Mutating a minibinder against an Rrf2 family transcriptional regulator

The target is a transcriptional regulator of the Rrf2 family. The binding site is a mostly helical surface, bordered by short strands and loops, that mixes hydrophobic and positively charged side chains.

Target sequence: MKLNAFGDVCLRTLMLLGAEPDRQMTGREIADAVGIPYNHVSKAVLELKRRGALEVSRGRTGGARITPVGLGLSVGRLLRDLDTQPDIVDCTGSGSDGGRPCPLLAGCRLRSALARAREAFYAELDDTTVAELTGPAATPFPSGPTALPLPTVR

Starting minibinder, 77 residues: SLEEEMEELADFFGDMPESEIMNFNVDNEREAVFMIAVTERKIRKLKRAGKGNSDEVKRLKRRLAEFRRLRREYRAQ

A model of the two together, with the target as the first chain:
Amino acid sequence: MKLNAFGDVCLRTLMLLGAEPDRQMTGREIADAVGIPYNHVSKAVLELKRRGALEVSRGRTGGARITPVGLGLSVGRLLRDLDTQPDIVDCTGSGSDGGRPCPLLAGCRLRSALARAREAFYAELDDTTVAELTGPAATPFPSGPTALPLPTVR
Amino acid sequence: SLEEEMEELADFFGDMPESEIMNFNVDNEREAVFMIAVTERKIRKLKRAGKGNSDEVKRLKRRLAEFRRLRREYRAQ
């Protein structure tokens, strides 16, 4: 299972800014540091600012920095909120025009099991905050999130 | 207002490259308003640099019209 692409960009931006919460970074610096195209980073900044997780200062010496709200964000809630795919499999055919219902089971026990697994994934992260992953007491990650797939730029 | 907020964010992102403006996929009204601000700022900067009749400004004006149309479409939803 891979993260939603936009959720991944948002989380990487938060992890970057949360690693140095007193630092302000330009949009260019953020894009270069996370290795993600400028327009994808701009979308992430718009969303994180709407949530109050970032503040932005204007001018040549300005930048974005993480707020206490951003440091306190639940990783699980954030990723769940940004998840636009309600089902892992299309058991009802509603995800495609003219598709047919899954013939396997009445009520589709597979769909229910996968929904519980998806919720368990987010629930595991509900108690994890950005601050816990990036603050002075954070446990170092062996490789960090650079191994996660990036959204395809087109 | 939304326009004022997005103008502040456009100022933060500064001079976005033309390629990023052309490739931006607008997914909601907030993004459309943001890209209107970004594109208008870039056109103004090019005009102040004496490049107001450039092919780049012509392309940016066409893209700006697309963002304004998208804003109207998302606002109507």

All structures and outcomes here are computed, so any change in binding is a prediction rather than a measurement. Each candidate mutates the working design, meaning the best binder so far, and is compared with it.

1. Lys45Arg leaves predicted binding essentially unchanged. This position in the binder's third helix makes no steady contact with the target as either residue, and the positive charge is conserved. Lys45 stays.

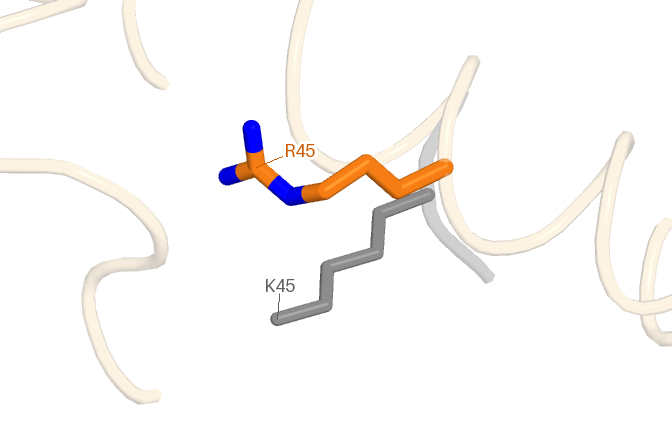
Lys45Arg, with no target residue near enough to draw; close-ups show the old side chain in gray, the new one in orange and target residues in blue. Dashes in these pictures mark polar contacts in a single prediction; some don't hold up in repeat predictions, and the text doesn't count them.

2. Phe34Gln is predicted to weaken binding. From the third helix, the phenylalanine ring rests against the target's Ser42 and Leu46, whereas the glutamine cannot be placed with confidence. A polar amide is probably a poor cover for the leucine, and Phe34 is kept.

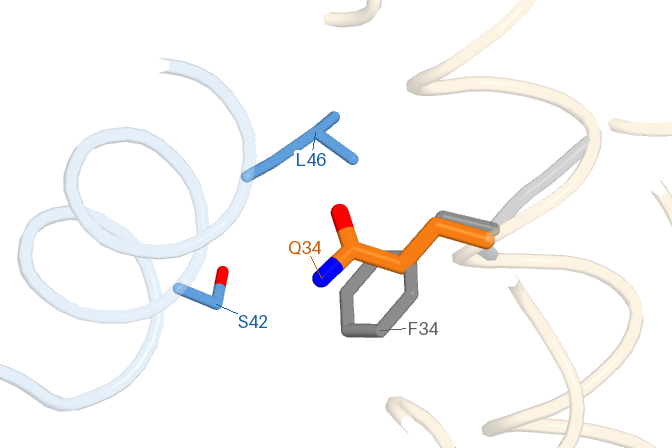
Phe34Gln with target residues Ser42 and Leu46.

3. Leu9Ile together with Asn25Gln is predicted to be neutral. In the first helix, isoleucine keeps leucine's contacts with the target's Leu46 and Lys49 but loses Val56. Loop residue 25 hydrogen-bonds to the target's Lys43 through its backbone both before and after, which may be why its side chain can vary. Neither mutation is adopted.

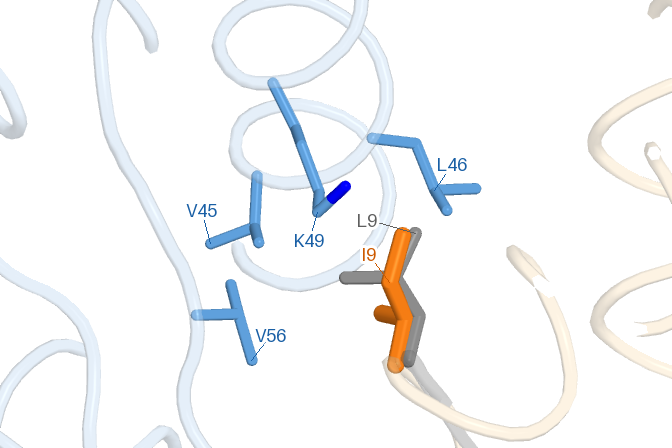
Leu9Ile with target residues Val45, Leu46, Lys49 and Val56.

4. With Gly14Ser, the modelled interface improves. Neither residue steadily touches the target, and the binder's Phe13 actually loses a backbone hydrogen bond to the target's Tyr38, so the contacts don't explain the gain. Serine might restrain the flexible loop after the first helix. Ser14 enters the working design.

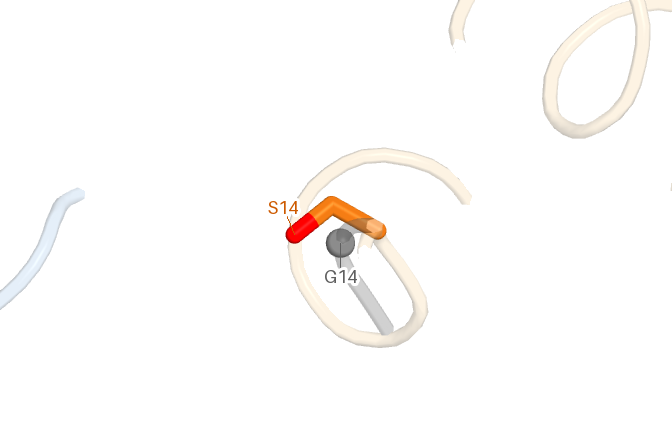
Gly14Ser, with no target residue near enough to draw.

5. Phe13Lys is expected to reduce affinity sharply. Phe13, at the end of the first helix, lies against the target's Gly27, Tyr38, Val41, Ser42 and Val45, while the model gives no reliable placement for lysine. A flexible, charged chain seems ill suited to this largely nonpolar patch. Phe13 stays.

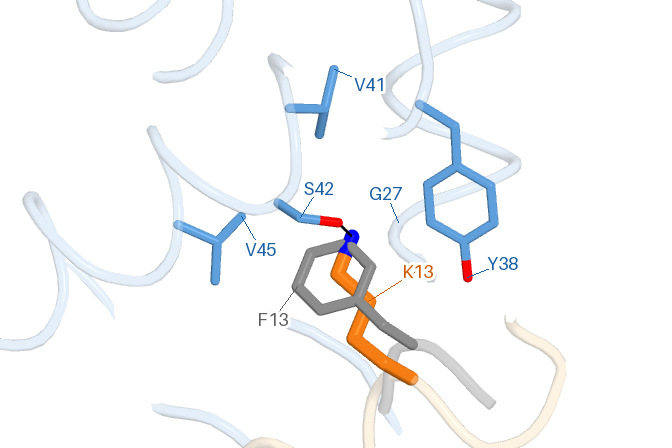
Phe13Lys with target residues Gly27, Tyr38, Val41, Ser42 and Val45.

6. Phe12Met plus Glu29Leu is predicted to be beneficial. In the first helix, methionine retains the ring's contacts with the target's Gly27, Val56, Gly63 and Ala64, gives up Thr26, and adds Val45 and Gly62. Its flexible chain may fit better among these small residues. Position 29, in the third helix, has no steady target contact either way. The binder's Glu20 also trades a hydrogen bond to the target's Asn39 for one to the Tyr38 backbone. Credit cannot be divided between the mutations, and both are carried forward.

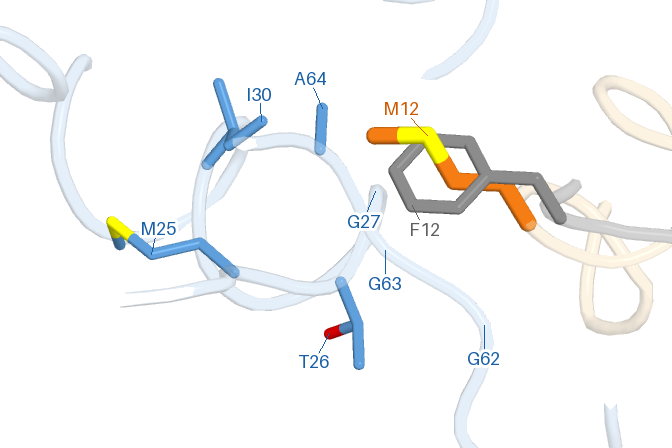
Phe12Met with target residues including Thr26, Gly27, Gly62, Gly63 and Ala64.

7. When Phe13Asn is combined with Phe34Met, predicted binding is reduced. Asn13 still touches the target's Tyr38 and hydrogen-bonds to Ser42, but no longer reaches Gly27, Val41 or Val45. Met34 preserves the contacts with Ser42 and Leu46. Elsewhere, the binder's Glu8 gains a salt bridge to the target's Lys49. Lost packing at position 13 is the likelier cause, although neither mutation is tested alone. Both are dropped.

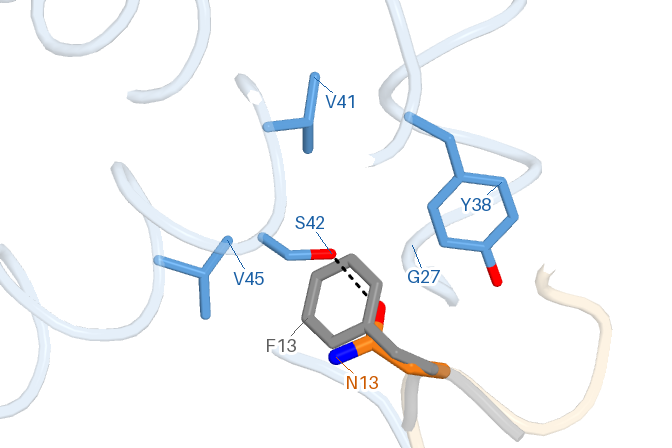
Phe13Asn with target residues Gly27, Tyr38, Val41, Ser42 and Val45.

8. Phe13His with Asn25Asp makes the modelled interface deteriorate severely. Histidine meets the target's Tyr38 and hydrogen-bonds to Ser42, but loses Gly27 and both valines. Asp25 keeps the backbone hydrogen bond to the target's Lys43. The binder's Asp15 also loses a salt bridge to the target's Arg28, and its Glu20 loses contacts with Tyr38 and Asn39. The pair is discarded.

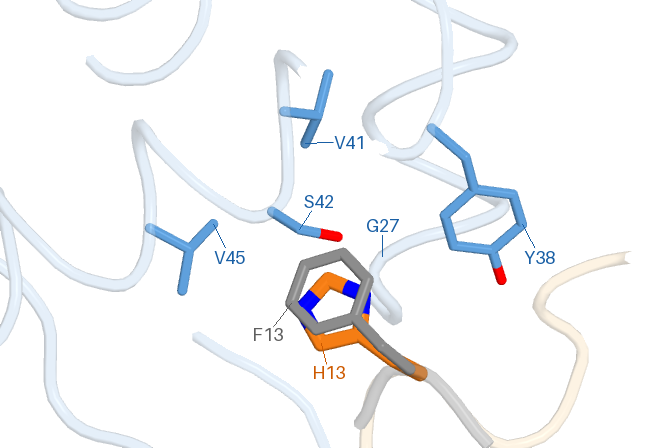
Phe13His, from the double mutant, with target residues Gly27, Tyr38, Val41, Ser42 and Val45.

9. Phe13His alone is predicted to be strongly deleterious, so it is enough to account for the previous result. Here histidine touches the target's Tyr38, Ser42 and Val45, again with a hydrogen bond to Ser42, but misses Gly27 and Val41. Lysine, asparagine and histidine together suggest that this patch needs nonpolar bulk, which a hydrogen bond does not replace. The contacts leave it unclear why the asparagine candidate suffers less. Phe13 is retained.

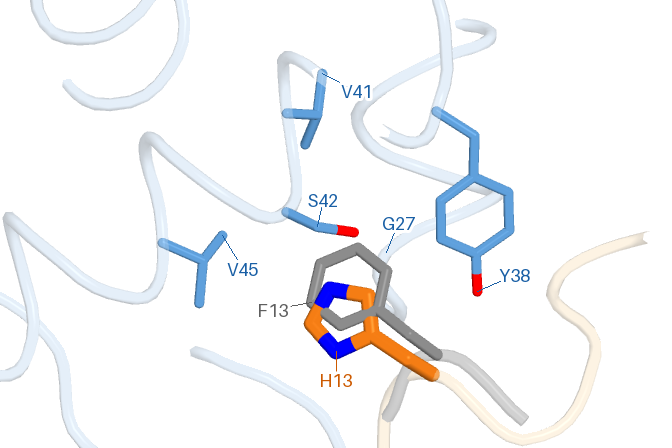
Phe13His with target residues Gly27, Tyr38, Val41, Ser42 and Val45.

10. Lys42Leu has no appreciable effect on predicted binding. Neither side chain at this third-helix position engages the target steadily, so the added hydrophobicity presumably finds no partner. The binder's Glu20 loses its hydrogen bond to the target's Tyr38 backbone at no evident cost. Lys42 stays.

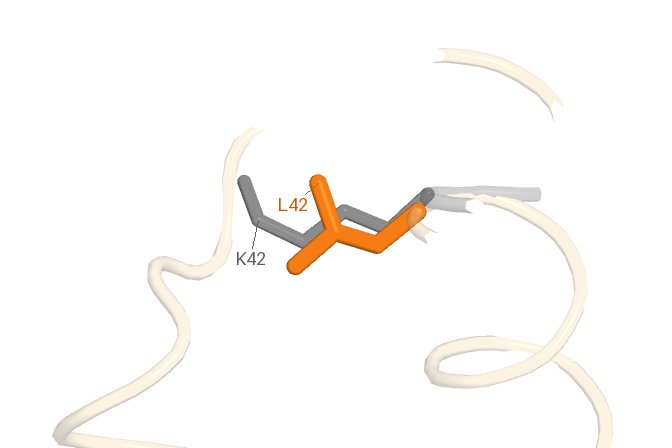
Lys42Leu, with no target residue near enough to draw.

11. Asp27Glu is predicted to be neutral. Both acids form a salt bridge from the loop before the third helix to the target's Lys43, whose long side chain can probably adjust to the extra methylene. The working design keeps Asp27.

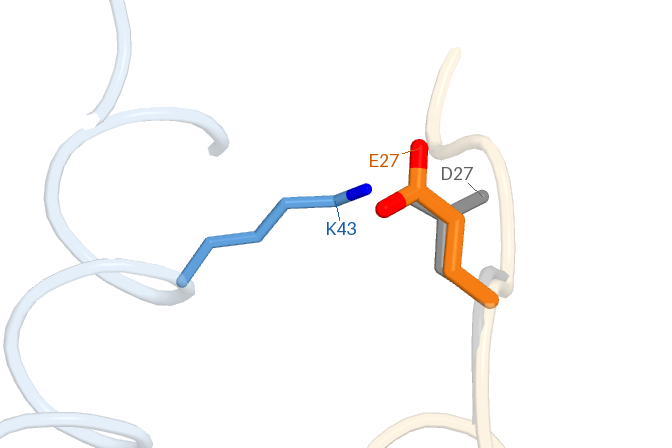
Asp27Glu with target residue Lys43.

12. Pro17Thr is expected to enhance affinity. In the loop after the first helix, proline sits against the target's Tyr38, whereas threonine only grazes Arg28. The larger changes are nearby: the binder's Asp15 gains a backbone hydrogen bond to Arg28, and its Glu20 gains a salt bridge to the same arginine. Removing the rigid proline may let the loop settle around Arg28. That appears to outweigh the loss of Phe13's contact with the target's Val41 and of Glu20's hydrogen bonds to the Tyr38 and Asn39 backbones. Thr17 is carried forward.

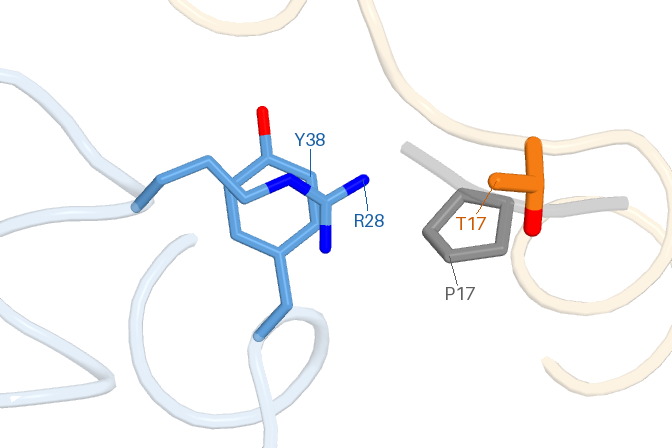
Pro17Thr with target residues Arg28 and Tyr38.

13. After Ala37Leu, predicted binding is about the same. Even the larger side chain makes no steady target contact from this third-helix position. Shifts elsewhere may cancel out: the binder's Asp11 gains a salt bridge to the target's Arg58, while its Glu5 loses one to Lys49 and its Met6 leaves Leu46. Ala37 stays.

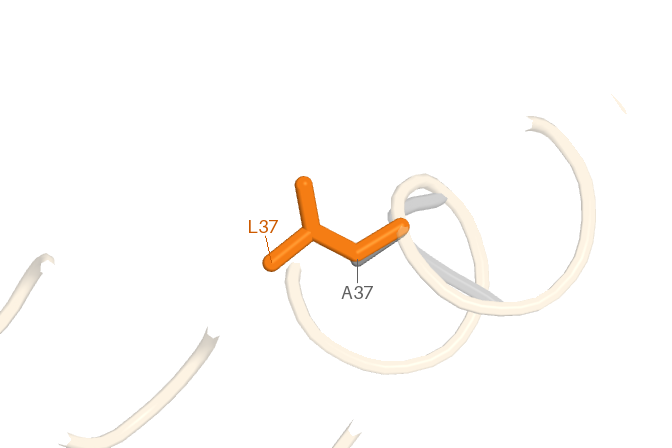
Ala37Leu, with no target residue near enough to draw.

14. Asp15Glu plus Thr17Trp is predicted to weaken binding greatly. Asp15 lies against the target's Arg28, forms a salt bridge and a backbone hydrogen bond with it, and also hydrogen-bonds to Tyr38. Glu15 retains only the backbone bond. Tryptophan, for all its size, just brushes Arg28, as threonine does. The longer acid may misplace its carboxylate, or the bulky ring may disturb the loop, and this candidate cannot separate the two. Neither is kept.

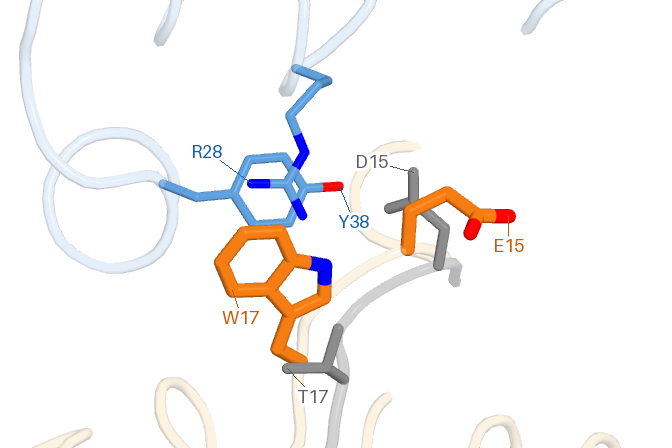
Asp15Glu and Thr17Trp with target residues Arg28 and Tyr38.

15. Glu5Asp leaves the modelled interface about as good as before. Glutamate forms a salt bridge from the first helix to the target's Lys49, which the shorter aspartate hardly reaches. That bridge apparently contributes little. Glu5 remains.

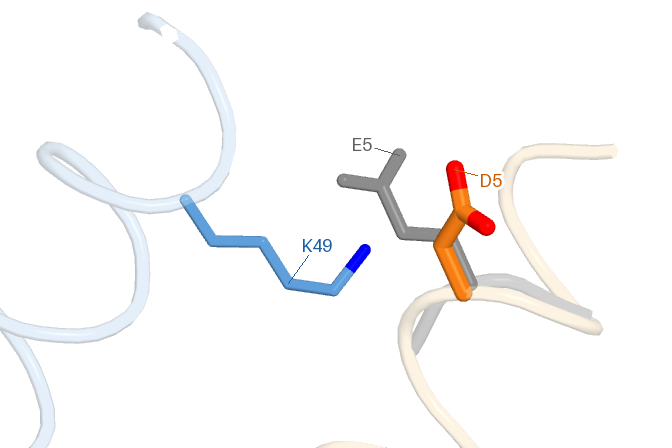
Glu5Asp with target residue Lys49.

16. Asp27Thr is predicted to be neutral. Threonine gives up the salt bridge to the target's Lys43 and makes only glancing contact. As glutamate is also tolerated, neither the length nor the charge of this side chain seems critical, perhaps because the binder's Glu31 also pairs with Lys43. Asp27 stays.

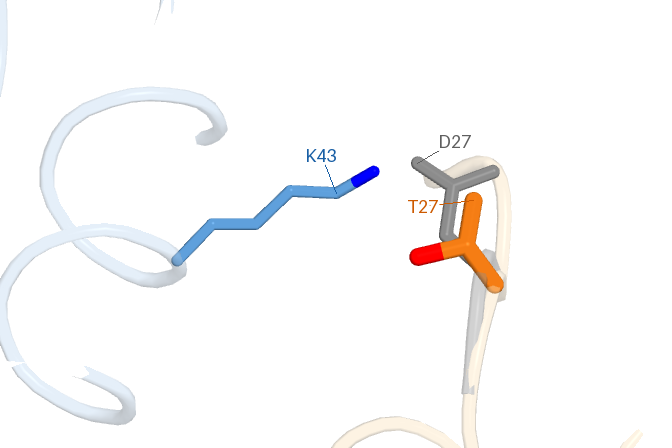
Asp27Thr with target residue Lys43.

The best design overall carries Phe12Met, Gly14Ser, Pro17Thr and Glu29Leu. Its predicted binding is greatly improved over the start, and its interface is modelled with confidence.

Final sequence: SLEEEMEELADMFSDMTESEIMNFNVDNLREAVFMIAVTERKIRKLKRAGKGNSDEVKRLKRRLAEFRRLRREYRAQ

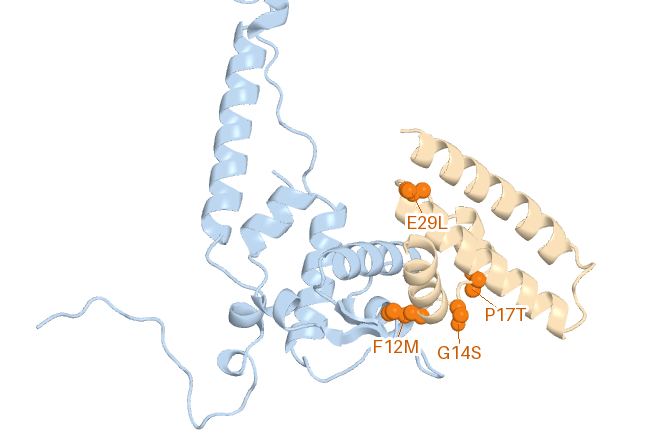
The whole final complex, with the target in pale blue, the binder in pale orange and side chains that differ from the start as orange spheres.

For this target, the predictions favor a hydrophobic center. The clearest preference is for binder Phe13 against the target's Gly27, Tyr38, Ser42 and Val45. Binder position 34 appears to need a nonpolar side chain over the target's Leu46, and methionine suits position 12 beside the target's Val45, Val56 and Ala64, though it is only tested alongside Leu29.

Next to that center, the predictions favor a binder loop with Ser14 and Thr17, and the acids Asp15 and Glu20 paired with the target's Arg28. The salt bridges from binder positions 5 and 27 look individually dispensable, and the mutations at 37, 42 and 45, which lack steady target contact, bring no predicted gain. The changes to avoid are polar or charged residues at binder position 13, glutamine at 34, and the combination of Glu15 with Trp17.